User: The target is a DOD-type homing endonuclease domain-containing protein from the Parcubacteria group.

Target sequence: MPFSPRANLKIQIPSWIISNKKYIVRYLRGLYEAEGSYSVHKPTYTYKVRFSNSNISMLENVSKLVTKIGFHPHRSKKMIQLSKKNEVLKFLKLIQFRKY

Starting nanobody: QVQLQESGGGLVQAGGSLRLSCAASGTISSFNTVGWYRQAPGKEREFVATIFNTGSTYYADSVKGRFTISRDNAKNTVYLQMNSLKPEDTAVYYCAVSREYSIRRLSVFDYWGQGTQVTVSS

Predicted starting complex, target first:
């Protein structure tokens, strides 16, 4: 099935996930493993972790969850990004997005 | 500025094995992620496997246990060993590289090979 009709599909997060940081982290881990990417390159001071998705509701949900667990993501049209060194390193450790 | 060349595709009977190679014209170790994707006629390109420059590997559920991705930095080459092949594995297989670490997000891959056909007959 094409993804275009699903770009506007409203996606609800089960309330039991939102109520607990441990569940939020596991939920985010799955999403970032599927749709995330990161860069860490010390010589150029490059620290980024990104989540990209064409579904606006999904981007809003991820932005809210990442904020709720203590981070300050920047949102663009189809992407959410953390780019502050300490936040990137903390976030990668927290969700256990595999080794960089 | 890297060119990728896949090889090792062909026709094989179900249950057989093939080893795909992806040779790079540039230094493959300068890329954080190397991946294999495949595309069957009429379907979207789908994730098969990735390997990070750290050695970490990741696989699609449909190939886990049957396929093994590996890299040889001295030969500037990445391999995909495909065992226990099934007709469902029939596709054009592409290698790709990214300067980012990503398990399977298609859009992060900057350079792609032209592909090699794998056909698994029943």
């Amino acid at each position: 099935m094409p993804f275009s009709p699903r770009a506007n599909l409203k996606i609800q997060i089960p309330s039991w996930i939102i109520s607990n940081k441990k569940y939020i982290v596991r939920y985010l881990r799955g999403l970032y493993e599927a749709e995330g990417s990161y860069s860490v390159h010390k010589p150029t001071y490059t620290y980024k972790v990104r989540f990209s998705n064409s579904n606006i509701s999904m981007l809003e949900n991820v932005s809210k969850l990442v904020t709720k667990i203590g981070f300050h993501p920047h949102r663009s049209k189809k992407m959410i990004q953390l780019s502050k060194k300490n936040e990137v390193l903390k976030f990668l450790k927290l969700i256990q997005f595999r080794k960089y | 500025q890297v060119q990728l060349q896949e090889s090792g595709g062909g026709l094989v009977q179900a249950g057989g094995s093939l080893r795909l190679s992806c040779a790079a014209s540039g230094t493959i170790s300068s890329f954080n992620t190397v991946g294999w994707y495949r595309q069957a006629p009429g379907k979207e390109r789908e994730f098969v496997a990735t390997i990070f420059n750290t050695g970490s590997t990741y696989y699609a559920d449909s190939v886990k246990g049957r396929f093994t991705i590996s890299r040889d930095n001295a030969k500037n080459t990445v391999y995909l060993q495909m065992n226990s092949l099934k007709p469902e594995d029939t596709a054009v297989y592409y290698c790709a590289v990214s300067r980012e670490y990503s398990i399977r997000r298609l859009s992060v891959f900057d350079y792609w090979g032209q592909g090699t056909q794998v056909t698994v007959s029943s």

Expert: The structures here are computed, so every effect on binding is a prediction rather than a measurement.

User: Numbering each chain sequentially, the first round changes the nanobody by Phe52Glu/Arg99Ser. Phe52 in CDR2 grazes target Tyr38, and Arg99 in CDR3 has no lasting target contact. What happens?

Expert: The pair is predicted to be damaging, so the starting design remains the incumbent. No reliable pose emerges. Either residue might support the binding loops, but their effects can't be separated.

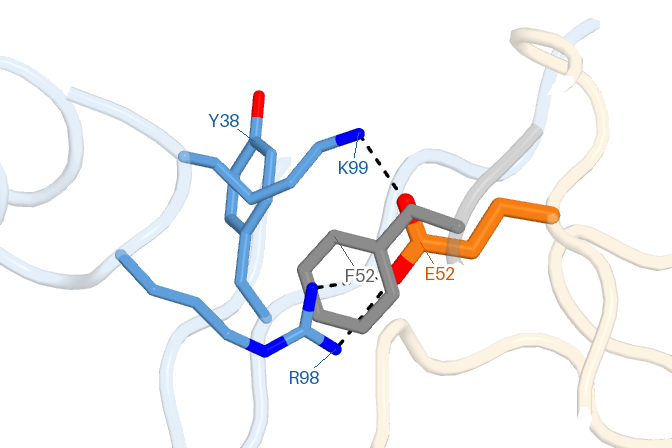
Phe52Glu near target Tyr38, Arg98 and Lys99, with the old side chain gray, the new one orange and target residues blue. In every panel, a dashed line is a polar contact in that particular model; the text counts only contacts that most of the models share.

User: What about Arg105Lys? This CDR3 arginine lies against target Glu35 and Ser52.

Expert: That change is predicted to be advantageous and gives a new incumbent. Lys105 still rests on Glu35, now forms a salt bridge with it, and hydrogen-bonds to Ser52's side chain and backbone. Lysine's compact amine probably fits between these polar groups better than arginine's broad, flat tip.

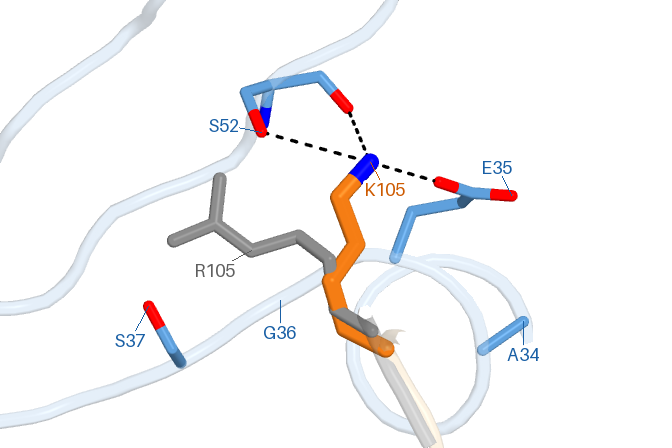
Arg105Lys with target Glu35, Gly36, Ser37 and Ser52.

User: Next is Arg104Phe/Lys105Asn. Arg104 leans on target Ala34, and Lys105 has those new bonds to Glu35 and Ser52.

Expert: This is predicted to be severely damaging, and the incumbent stands. The complex can't be modelled with confidence. Removing two positive charges beside the target's acidic Glu33 and Glu35 is a plausible cause.

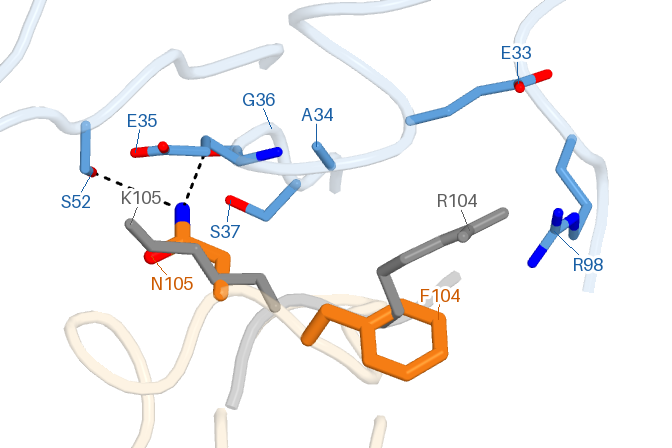
Arg104Phe/Lys105Asn around target Glu33, Ala34, Glu35 and Ser52.

User: How does Ile103Arg fare? Ile103, also in CDR3, sits against target Glu33 and Phe97.

Expert: It is predicted to be damaging and is dropped, with no dependable pose. Although arginine could pair with Glu33, isoleucine's compact, nonpolar shape may matter more next to the Phe97 ring.

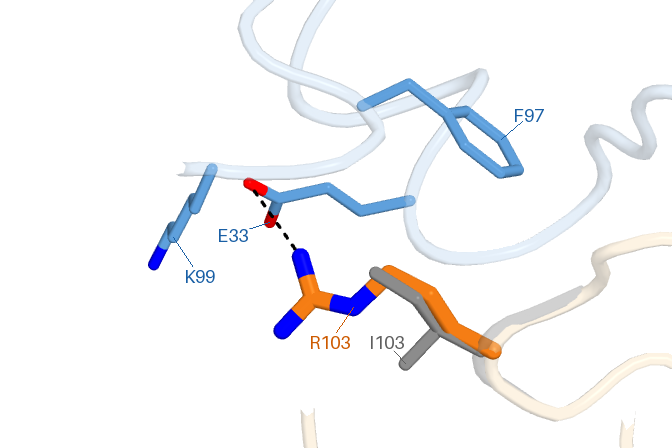
Ile103Arg beside target Glu33, Phe97 and Lys99.

User: And Gly55Asn, at a CDR2 position with no regular target contact?

Expert: The change is predicted to be tolerated, with essentially no effect, so the incumbent keeps its glycine. Asn55 doesn't engage the target either, which probably explains the indifference.

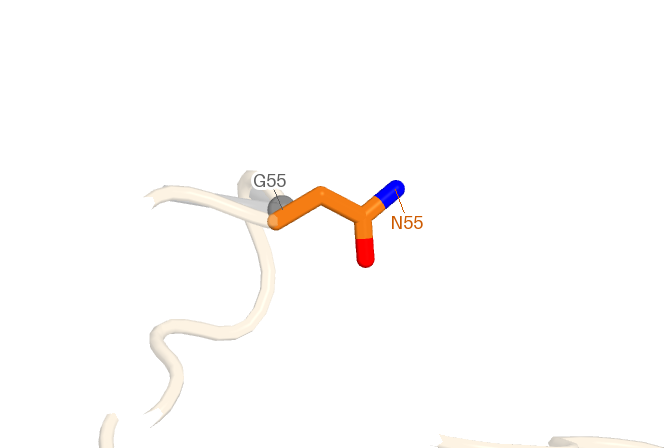
Gly55Asn, with no target residue close enough to draw.

User: Now Gly55Asn/Ser102Ala. Gly55 is still out of contact, while Ser102 hydrogen-bonds to the backbone of target Gly36 and rests on Ser37.

Expert: Together they are predicted to be advantageous, and both enter the incumbent. Asn55 stays clear, and Ala102 only brushes target Gly36, Ser37 and Phe97. Nearby, binder Glu100 reaches target Ser39, and Arg104 forms a backbone-to-backbone hydrogen bond with Glu33. Lys105 gains a bond to Glu35's backbone but loses its salt bridge and its bond to Ser52's backbone.

Since Gly55Asn alone was neutral, Ser102Ala is the likelier contributor. Giving up the hydroxyl may let CDR3 settle more favorably.

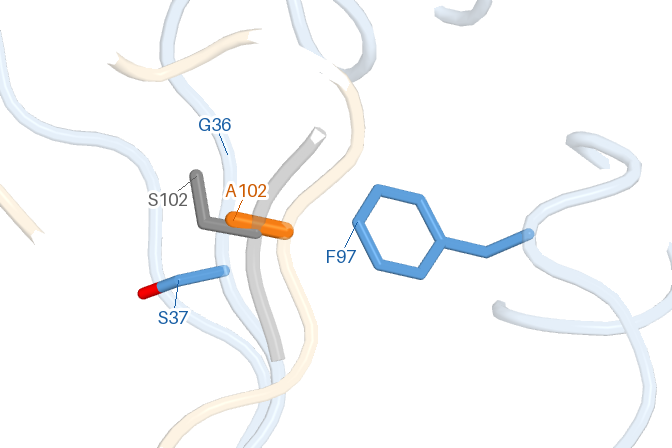
Ser102Ala next to target Gly36, Ser37 and Phe97.

User: What does Tyr58Ser/Ile103Leu do? Tyr58 in CDR2 hydrogen-bonds to the backbone of target Phe97, and Ile103 touches Glu33 and Phe97.

Expert: The combination is predicted to be highly damaging and is discarded. It yields no trustworthy pose. Serine is probably too short to replace tyrosine's bond, and leucine branches differently from isoleucine, so either could loosen the hold around Phe97.

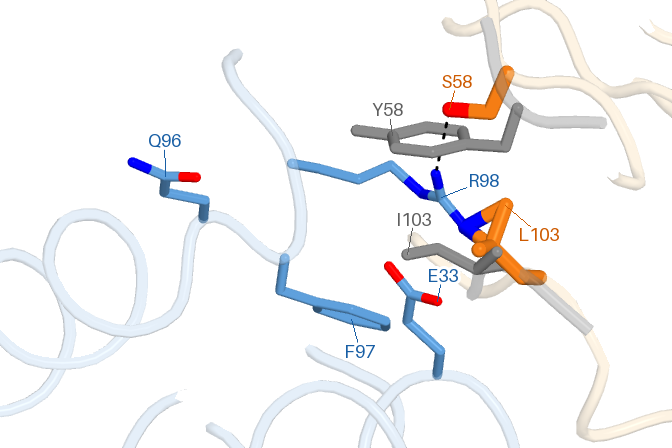
Tyr58Ser/Ile103Leu near target Glu33, Gln96, Phe97 and Arg98.

User: Then comes Ser56Asn/Glu100Asp. Ser56 in CDR2 skims target Arg98 and Lys99. Binder Glu100 hydrogen-bonds to target Ser37 and lies against Ser37 and Ser39.

Expert: This round is predicted to be advantageous, and both changes carry forward. Asn56 settles against target Lys99, while Asp100 contacts and hydrogen-bonds to Ser39 in place of Ser37. Tyr58 now bonds to the backbone of target Gln96, and Arg104 gains a salt bridge with Glu33. The shorter acid may suit the target's strand, and the larger asparagine may reach its loop better, but neither is tested alone.

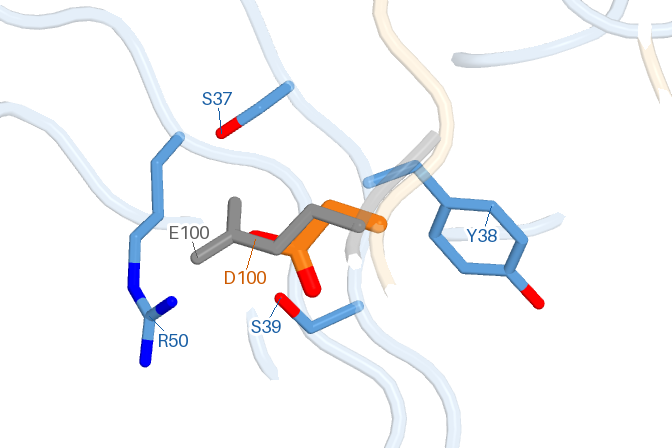
Glu100Asp with target Ser37, Tyr38, Ser39 and Arg50.

User: How about Val34Ala/Ile103Arg? Val34 in CDR1 makes no consistent target contact, and Ile103 still meets target Glu33 and Phe97.

Expert: These are predicted to be very damaging, so the incumbent holds. Binder Ala34 stays out of contact. Arg103 forms a salt bridge with target Glu33, touches Tyr100 and hydrogen-bonds to the backbones of Gln96 and Phe97. However, Tyr58 loses its bond to Gln96, and Arg104 its backbone bond to Glu33. Arginine may be competing with its neighbors for partners, though Val34Ala could also contribute.

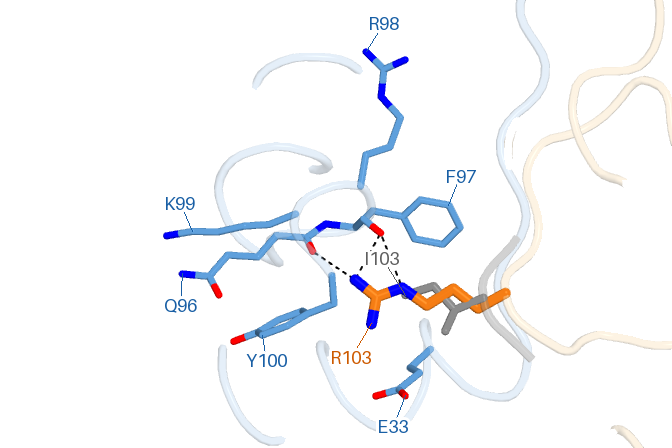
Ile103Arg among target Glu33, Gln96, Phe97 and Tyr100.

User: And Ile103Arg/Asp110Ala? Ile103 has the same partners, and Asp110 in CDR3 has no stable contact with the target.

Expert: The result is predicted to be strongly damaging, and neither change is kept. There is no convincing pose to inspect. Losing isoleucine's fit could be enough, leaving Asp110's role unknown.

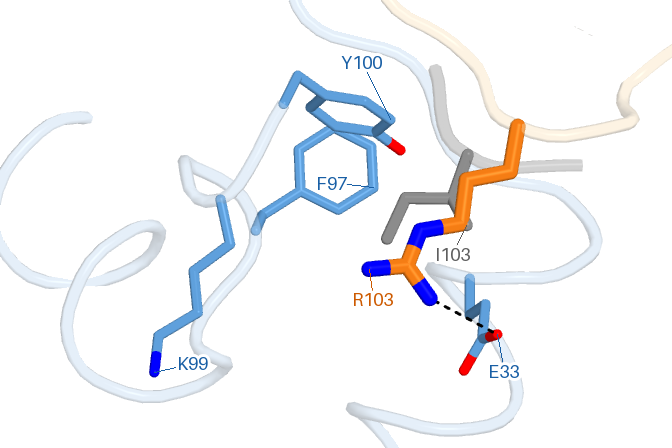
Ile103Arg alongside target Glu33, Phe97, Lys99 and Tyr100.

User: What of Asn53Ser/Ile103Arg? Asn53 in CDR2 doesn't steadily touch the target, while Ile103 rests on Glu33 and Phe97.

Expert: This pairing is also predicted to be severely damaging and is set aside. The pose is uncertain, and Asn53Ser evidently doesn't compensate for the arginine.

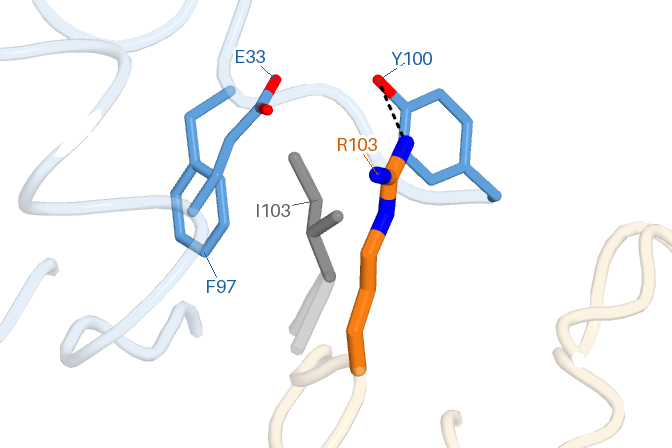
Ile103Arg by target Glu33, Phe97 and Tyr100.

User: What if Ile103Arg is made alone on this incumbent, replacing the isoleucine against target Glu33 and Phe97?

Expert: By itself it is predicted to be highly damaging, so isoleucine stays. Again no reliable pose forms. This isolates the change: arginine at 103 is enough for a large loss, probably because a long, charged side chain fits this spot poorly.

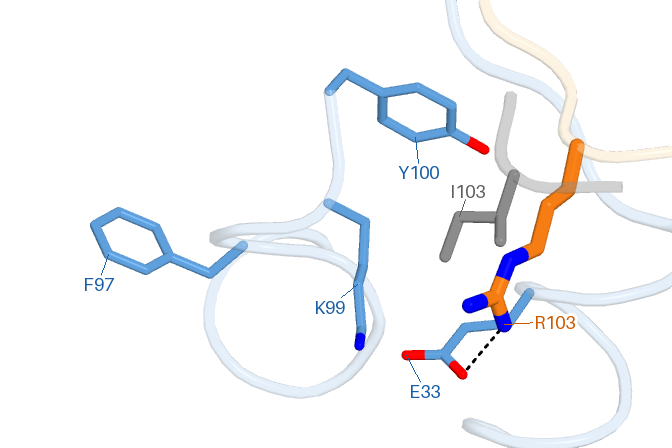
Ile103Arg with target Glu33, Phe97, Lys99 and Tyr100.

User: Next, Tyr58Phe/Ile103Phe. Tyr58 bonds to the backbone of target Gln96, and Ile103 contacts Glu33 and Phe97.

Expert: The two are predicted to be very damaging, and the incumbent is unchanged. The variant has no well-defined placement. Phe58 lacks the hydroxyl for tyrosine's bond, and a ring at 103 may be the wrong shape, but the blame can't be divided.

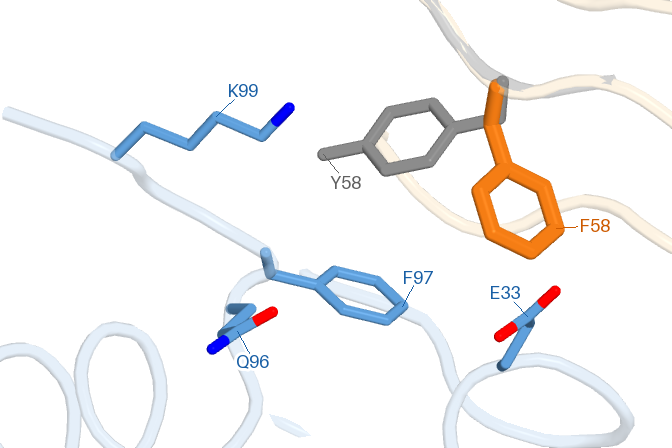
Tyr58Phe laid onto the incumbent's pose, near target Glu33, Gln96, Phe97 and Lys99.

User: What happens with Val34Ala/Arg99Lys? Neither binder residue keeps up a contact with the target.

Expert: They are predicted to be severely damaging and are rejected. The replacements don't engage the target either, yet the pose shifts. Tyr58 and Asp100 lose their hydrogen bonds to target Gln96 and Ser39, and Arg104 loses its salt bridge with Glu33. One or both original residues may brace the loops from behind.

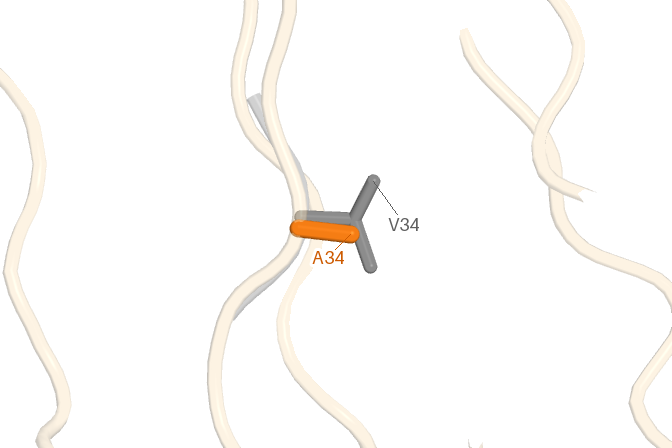
Val34Ala, with no target residue within drawing range.

User: How does Tyr101Asp/Arg104Lys do? Tyr101 lies against target Tyr38, their backbones hydrogen-bonded. Arg104 touches target Glu33 and Ala34, holding Glu33 by a backbone bond and a salt bridge.

Expert: This is predicted to be strongly damaging, so both originals stay. No credible pose is found. Aspartate removes the ring that met Tyr38, and lysine keeps the charge but may not reproduce arginine's geometry. Either could be responsible.

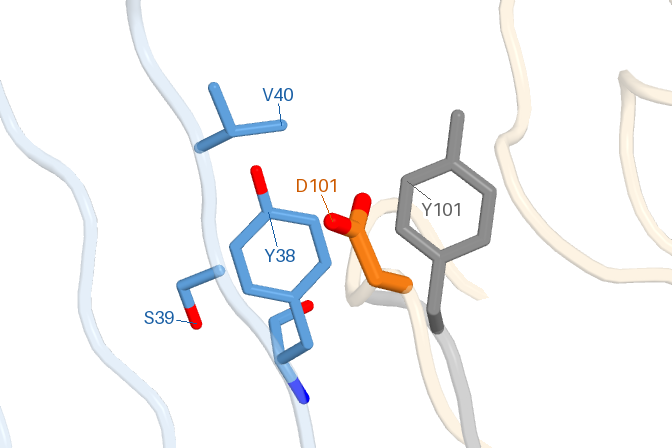
Tyr101Asp laid onto the incumbent's pose, beside target Tyr38, Ser39 and Val40.

User: And Phe31Tyr? This CDR1 phenylalanine has no persistent target contact.

Expert: It is predicted to be tolerated, making no real difference, and isn't adopted. Tyr31 also stays off the target, so the added hydroxyl seems to have nothing to offer.

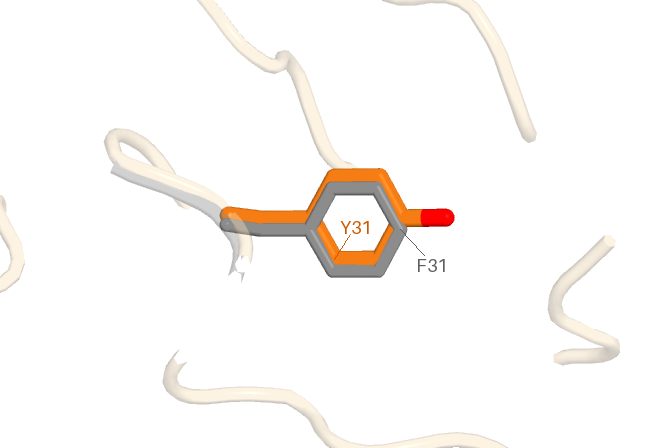
Phe31Tyr, with no target residue near enough to show.

User: Consider Ile103Arg/Lys105Gln. Ile103 meets target Glu33 and Phe97. Lys105 rests on Glu35 and hydrogen-bonds to its backbone and to target Ser52.

Expert: The pair is predicted to be highly damaging and goes no further. The pose is unreliable. Glutamine removes a charge beside Glu35, but Ile103Arg alone already causes a large loss, so little can be concluded about Gln105.

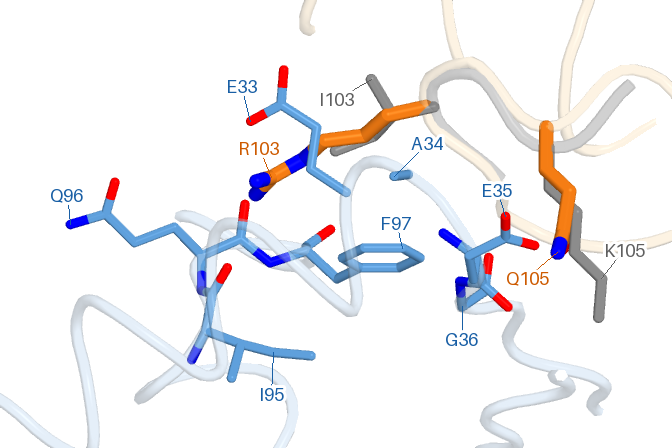
Ile103Arg/Lys105Gln laid onto the incumbent's pose, near target Glu33, Glu35, Gln96 and Phe97.

User: What about Lys105Arg/Asp110Glu? Lys105 holds target Glu35 and Ser52 as before, and Asp110 remains out of contact.

Expert: Though both keep their charge, they are predicted to be very damaging, and the incumbent stays. Arg105 retains the Glu35 contact and the Ser52 hydrogen bond but lacks the bond to Glu35's backbone. That agrees with the earlier preference for lysine, although Glu110, which doesn't engage the target, could contribute indirectly.

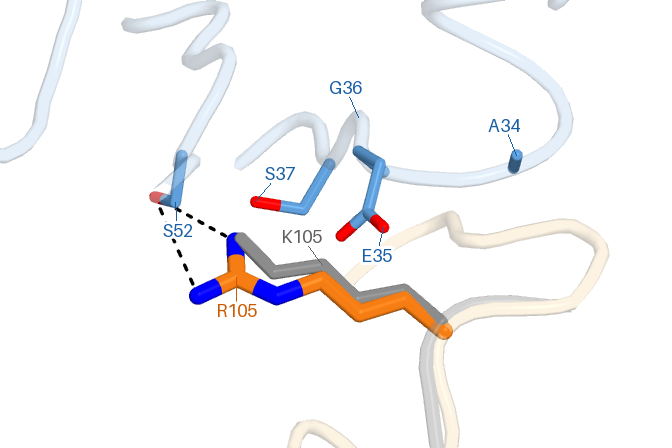
Lys105Arg with target Glu35, Gly36, Ser37 and Ser52.

User: And Ile103Val/Arg104Trp? Ile103 touches target Glu33 and Phe97, while Arg104 bonds to Glu33 and leans on Ala34.

Expert: This round is predicted to be severely damaging and is not kept. No clear pose results. Valine may leave a gap beside Phe97, while bulky, neutral tryptophan cannot make the salt bridge with Glu33.

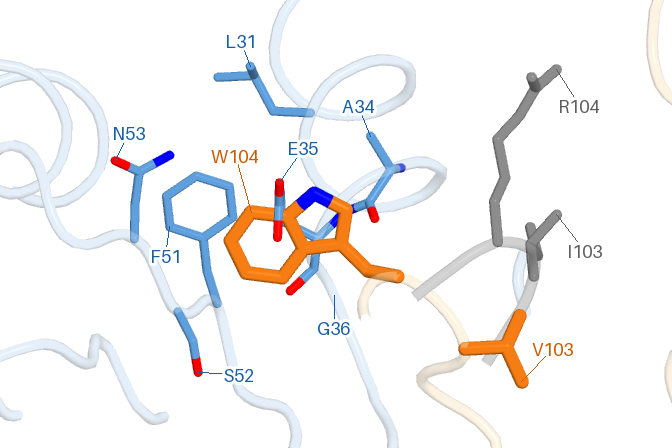
Ile103Val/Arg104Trp laid onto the incumbent's pose, near target Ala34, Glu35, Gly36 and Ser52.

User: Which design is best overall, and what does this target want?

Expert: The best carries Gly55Asn/Ser56Asn/Glu100Asp/Ser102Ala/Arg105Lys. It is predicted to bind far better than the starting nanobody, with moderate confidence in the modelled interface.

Final sequence: QVQLQESGGGLVQAGGSLRLSCAASGTISSFNTVGWYRQAPGKEREFVATIFNTNNTYYADSVKGRFTISRDNAKNTVYLQMNSLKPEDTAVYYCAVSRDYAIRKLSVFDYWGQGTQVTVSS

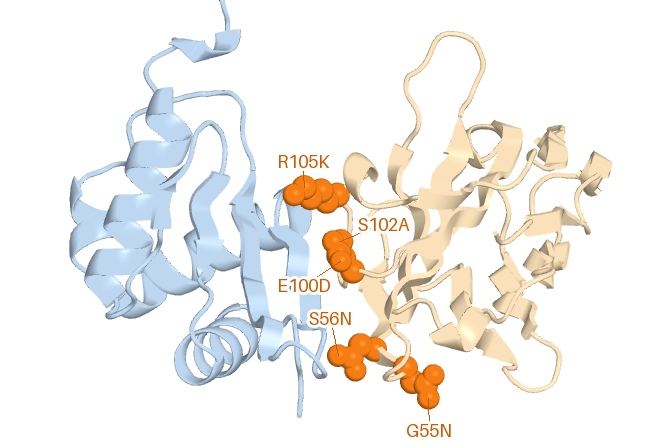
The final complex, with the target pale blue, the binder pale orange and side chains that differ from the start as orange spheres.

The predictions favor an interface carried mainly by CDR3. Along the target's strand, they favor a short acid at binder position 100 for Ser39, an aromatic Tyr101 against Tyr38, and a small, nonpolar Ala102. Isoleucine at 103 sits between target Glu33 and Phe97. The target's acidic helix suits positive side chains, with Arg104 pairing with Glu33 and Lys105 reaching Glu35 and nearby Ser52. In CDR2, Asn56 and the hydroxyl-bearing Tyr58 hold the target loop at Lys99 and Gln96.

The clearest thing to avoid is arginine at 103, and lysine is favored over arginine at 105. Other replacements of Ile103, and those of Tyr58, Tyr101 and Arg104, fare badly but appear only in pairs, so the case against each is weaker. Binder positions 31 and 55 tolerate the changes tried, whereas Val34 and Arg99 are best left alone, since altering both is predicted to upset binding even though neither steadily touches the target.